# A two-helix minibinder against KstR, mutation by mutation

The starting design was a 72-residue minibinder with two helices, set against a mostly helical surface of KstR, an HTH-type transcriptional repressor from Mycobacteriales. All structures and binding effects described here were computed, not measured.

Target sequence: MAELNATGAAVRETRVRSGRTLRALASAIGVSVGTMSAIENGKVALTIDRLNEIARHLDVAPADLLTPRPPHEPARTAPVTDDDWRHFTDLDLDPALRAAVEVFIDLGYHGATMRLVATAADSSVAGIYHYHRSKQHLLATLMTSTMEDIEWRVTAADAEGRRPAERFALMVEALALCHAMRRDLAFITATEMRSLEEPDRGRIIAARRRLQGRLDDAAESATEDGSFATTNPRSTARAVATMCMALPYWFSSTGPMSPTDVAREYADHALAMMHVQPS

Starting binder: DQLDTPEERGKFKDIIDKMFSVMKKFKATLENGDLSQGEKKKILDAETKEFLALMEVLLEQFEIFMEALAKR

The binder's first helix ran along the target's W250, M243, H269 and M273, with a salt bridge from binder K27 to target D268. The second laid F51, M55, F62 and F65 across a largely hydrophobic strip, from the target's M273 to its Y249 and F187. Below, residues numbered up to 72 belong to the binder, and those above 100 to KstR.

## Step 1: F51H

Our calculations indicated that F51H strongly disfavored complex formation. F51, on the second helix, had rested against the target's M243 and M273, and the variant could not be placed reliably. A polar imidazole was probably a poor partner for two methionines, so F51 stayed.

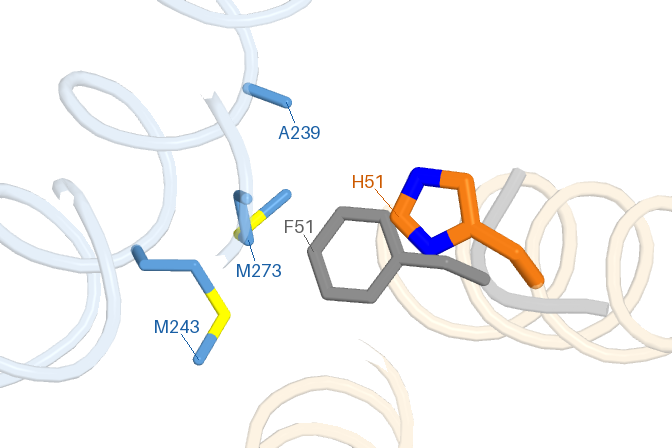
F51H laid onto the earlier pose, with the old side chain gray, the new one orange, and target A239, M243 and M273 blue. The close-ups each come from a single predicted structure, whose polar contacts are dashed; the text follows the consensus of the predictions, so the two can differ.

## Step 2: M55L/R72L

With M55L/R72L, the binder was predicted to fall far short of the working design. M55 had lain against the target's A239 and T242, while the terminal R72 only grazed L107 and G108. No dependable complex emerged, and the pair was dropped. Branched leucine may have fitted worse than flexible methionine, but neither mutation was tested alone.

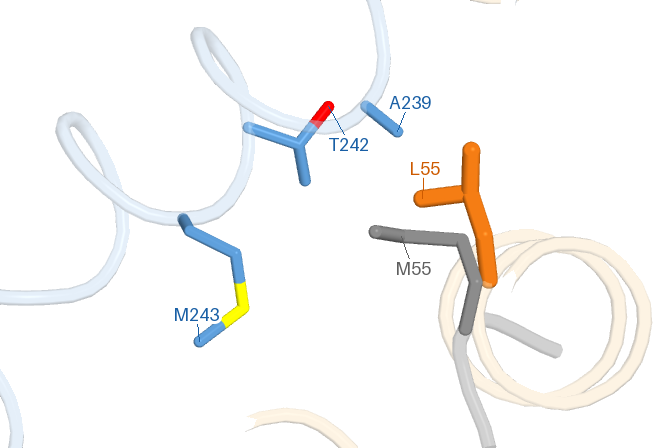
M55L beside target A239, T242 and M243.

## Step 3: K24S

There was reason to expect much weaker binding from K24S. The lysine, on the first helix, had leaned on the target's H269, and the serine variant had no convincing bound arrangement. Serine was perhaps too short to cover the ring. K24 was retained.

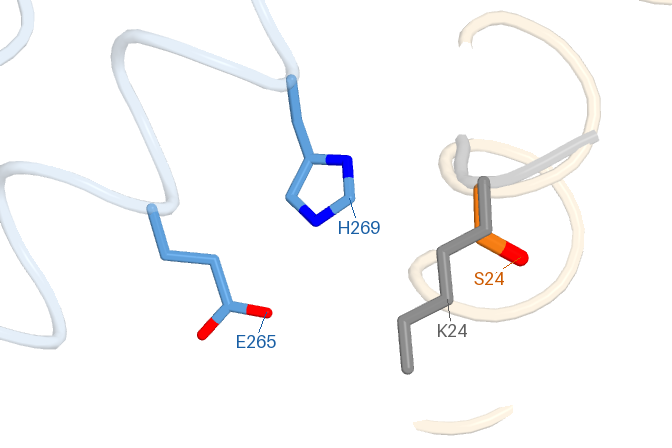
K24S near target E265 and H269.

## Step 4: D4P

Predicted affinity improved greatly with D4P, which entered the working design. In the N-terminal loop, D4 had formed a salt bridge with the target's R183 and touched F187. Proline gave up the bridge and sat against both F187 and Y249. Neighboring L3 gained contact with F187 and a backbone hydrogen bond to R183, while L69 left T191. The nonpolar ring plausibly suited this aromatic patch and steadied the loop.

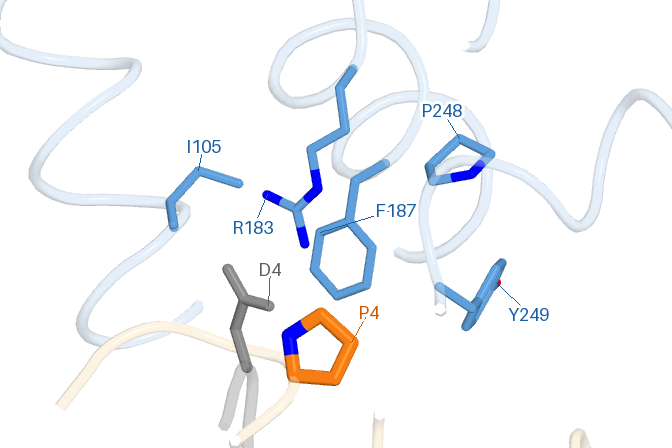
D4P among target I105, R183, F187, P248 and Y249.

## Step 5: K13L/F65W

When K13L/F65W was introduced, the computed verdict was severe impairment. K13 had lain along the target's W250, and F65 against F187 and Y249. The variant gave no trustworthy pose and was discarded. Leucine may have lacked lysine's reach, or tryptophan may have crowded its neighbors.

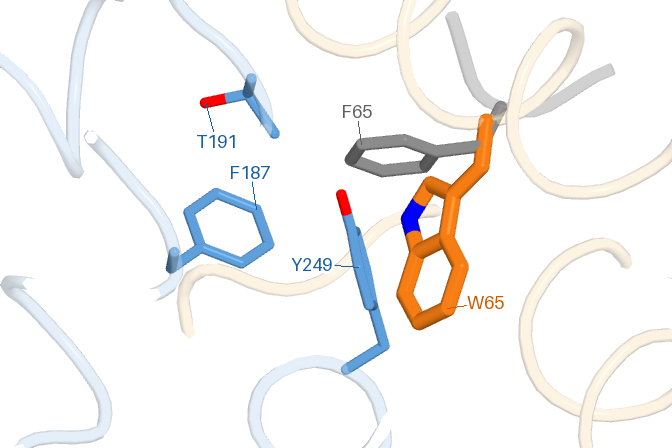
F65W with target F187, T191 and Y249.

## Step 6: I16H

The calculations indicated that I16H favored complex formation, and it was carried forward. Isoleucine, on the first helix, had touched the target's W250. Histidine kept that contact and also reached Y266, hydrogen bonding to it. Elsewhere, F12 picked up W250 and R9 lost its hydrogen bond to the F251 backbone. A ring with polar nitrogens seemed well matched to a tryptophan and a tyrosine.

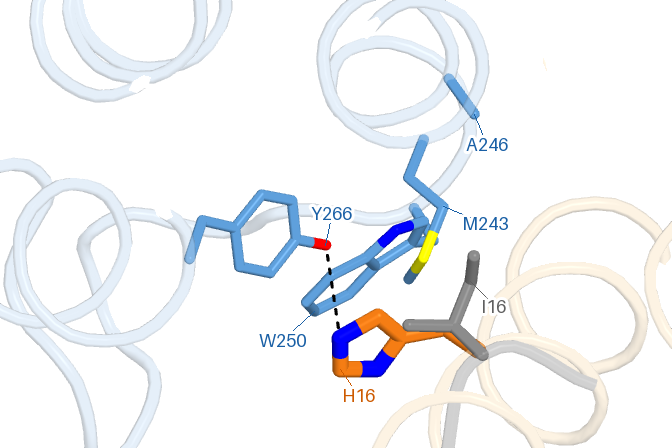
I16H amid target M243, A246, W250 and Y266.

## Step 7: H16L

In the predictions, H16L underperformed the working design, so histidine stayed. Leucine met the target's M243 and W250 but lost Y266, hydrogen bond included. The binder's N-terminal contacts also shifted, with Q2 replacing L3 as the backbone partner of I105. Both aliphatic residues had now trailed histidine, suggesting that reaching Y266 mattered.

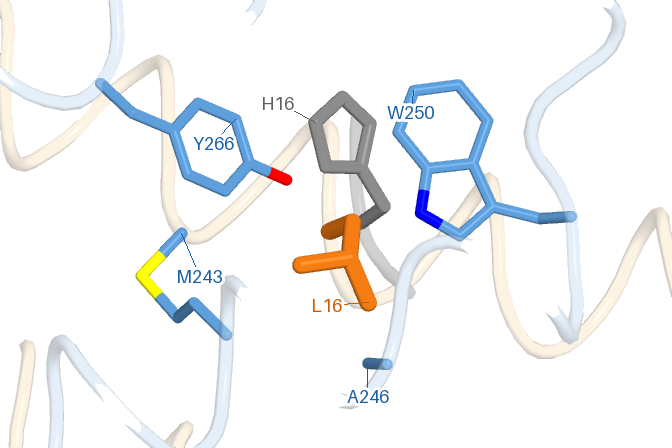
H16L amid target M243, A246, W250 and Y266.

## Step 8: E47L/M55H

Stronger binding was expected from E47L/M55H, and both mutations joined the working design. Position 47 had no consistent target contact before or after. H55 preserved methionine's contacts with the target's A239 and T242, added R238, and hydrogen bonded to T242. At the N-terminus, Q2 took over L3's backbone bond to I105 and met L107 and G108. Target R183 lost its bond to L3, but also its like-charge encounter with R9.

The T242 hydrogen bond was an appealing explanation, since neither methionine nor leucine offers a comparable polar group, but a contribution from E47L could not be excluded.

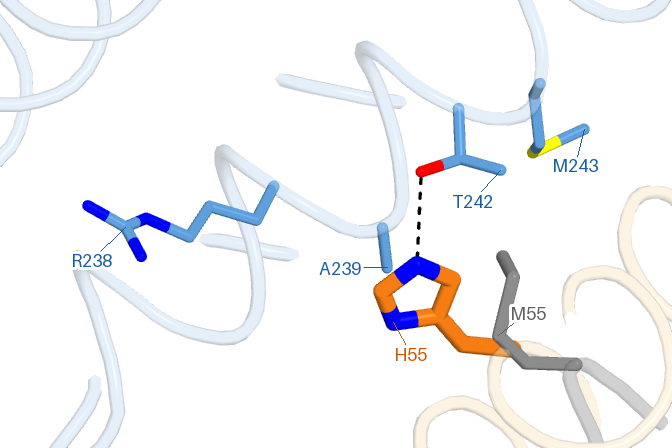
M55H beside target R238, A239, T242 and M243.

## Step 9: K24L

Modelled affinity was essentially unchanged by K24L, which was not adopted. Leucine rested on the target's H269 as lysine had, while distant Q2 lost contact with F187. Set beside the serine result, this suggested that side-chain size counted for more than charge here.

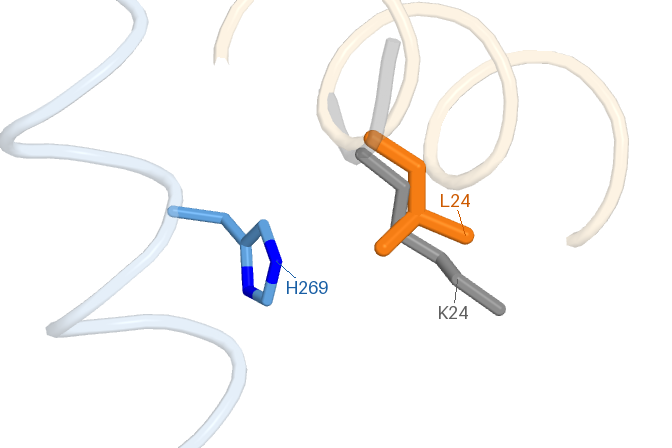
K24L next to target H269.

## Step 10: L52R

With L52R in place, the predicted verdict was no real change. L52, on the second helix, had touched the target's N232 and S235. Arginine kept only N232, and Q2 again lost F187. This polar patch apparently accepted either side chain, and L52 remained.

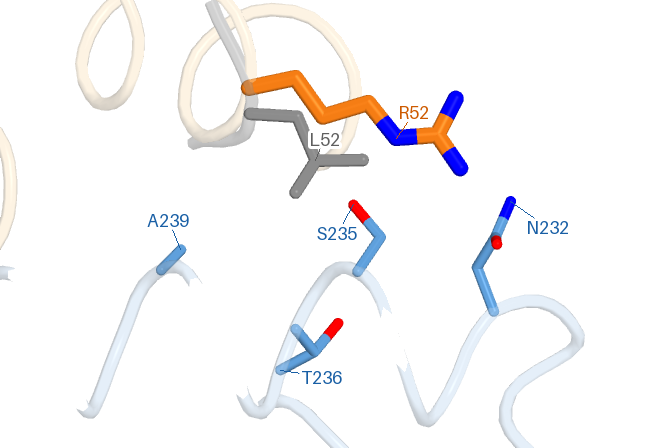
L52R near target N232, S235, T236 and A239.

## Step 11: R9A/M19V

Our calculations indicated that R9A/M19V disfavored binding, and the pair was set aside. Both smaller residues kept their target partners, W250 for A9 and M243 for V19. Farther along the first helix, M23 lost M243 and A270, and K27 lost A272, although the second helix gained contacts, including a hydrogen bond from T48 to H275. These mixed changes did not clearly explain the decline or single out either mutation.

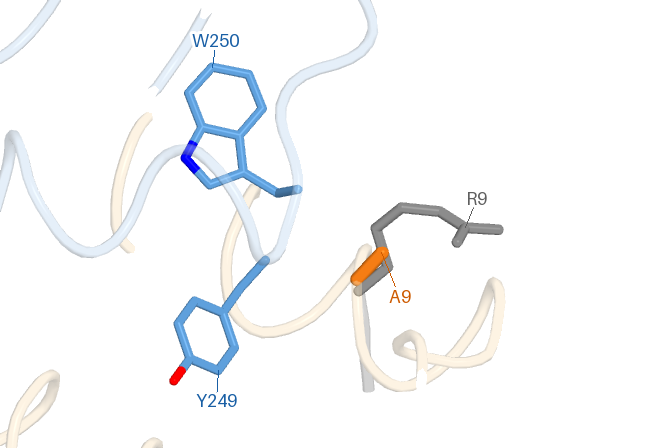
R9A beside target Y249 and W250.

## Step 12: L58M/L69T

The L58M/L69T binder was predicted to perform like the working design, which stood. Methionine covered the same target residues as L58, T242 and A246. Threonine gave up L69's contact with T191, present again in the working design. That contact near the end of the second helix looked dispensable, at least in this pairing.

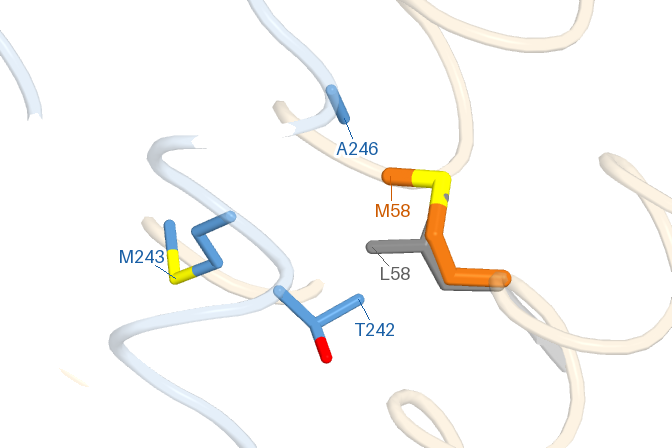
L58M with target T242, M243 and A246.

## Step 13: M19T/F51V

Binding was expected to be neither stronger nor weaker with M19T/F51V, and the pair was not kept. T19 still touched the target's M243. F51 had by now spanned A239, V240, M243 and M273, whereas valine reached only M273. A new hydrogen bond from binder T48 to H275 may have compensated. The contrast with F51H hinted that nonpolar character mattered more than size, though the surrounding designs differed.

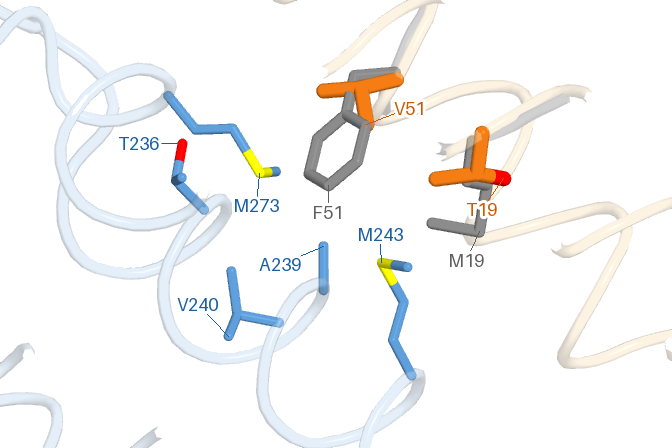
F51V and M19T among target T236, A239, V240, M243 and M273.

## Step 14: D1M/M19L

Computed affinity for D1M/M19L stayed level with the working design. D1 had touched the target's D106; methionine lay against I105 and formed a backbone hydrogen bond with D106. L19 maintained the contact with M243. An extra bond at a potentially mobile chain end may have been worth little, and neither mutation was retained.

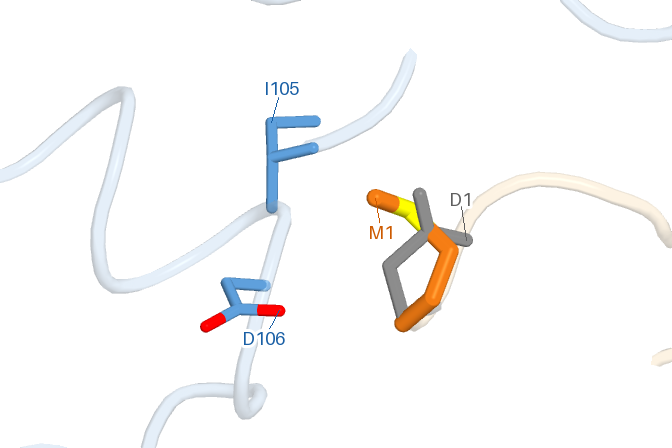
D1M beside target I105 and D106.

## Step 15: Q2M

Introducing Q2M brought a predicted verdict of no change, so glutamine stayed. Methionine kept the backbone hydrogen bond to the target's I105 and the contacts with I105, L107 and G108, losing only F187. An attachment made partly through the backbone could explain this tolerance.

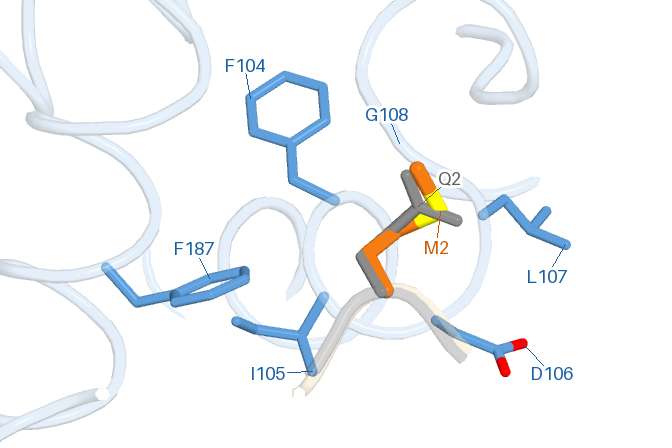
Q2M alongside target F104 through G108 and F187.

## Step 16: K24Q

The calculations found K24Q roughly neutral toward complex formation, and lysine remained. Glutamine still lay on the target's H269, while neighboring M23 lost A270. Charged, nonpolar and polar residues had now all served here, supporting the idea that serine was too small.

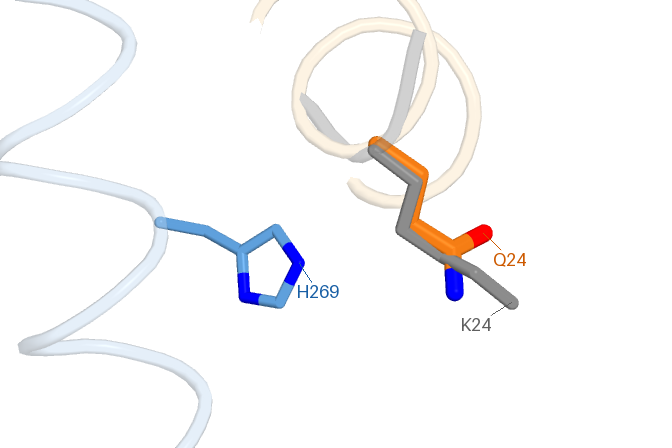
K24Q next to target H269.

## The design with D4P/I16H/E47L/M55H

The best design overall carried D4P/I16H/E47L/M55H. It was predicted to bind far better than the start, with a confidently modelled interface.

Final binder: DQLPTPEERGKFKDIHDKMFSVMKKFKATLENGDLSQGEKKKILDALTKEFLALHEVLLEQFEIFMEALAKR

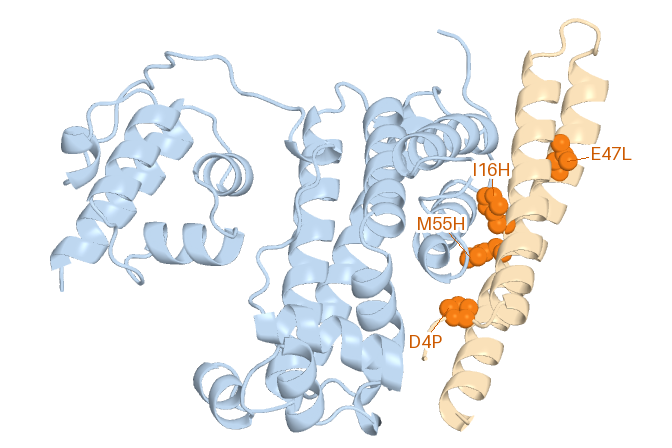
The whole final complex, with KstR pale blue, the binder pale orange, and the D4P/I16H/E47L/M55H side chains as orange spheres.

## What KstR wants from a binder

The predictions favored a broad hydrophobic face with a few well-placed polar groups. Binder F12, F20, M23, F26, F51, F62 and F65 covered the target's aromatic residues and methionines, with K27 pairing with D268. Proline was preferred to aspartate at position 4, against F187 and Y249. Histidine was preferred at 16, where it hydrogen bonded to Y266, and, in company with E47L, at 55, where it bonded to T242. Position 24 appeared to need enough length to cover H269, and position 51 a nonpolar side chain. The substitutions tried at 1, 2, 52, 58 and 69 made little difference.

The predictions argued against serine at 24, histidine at 51 and aliphatic residues at 16. They also disfavored M55L/R72L, K13L/F65W and R9A/M19V, each judged only as a pair.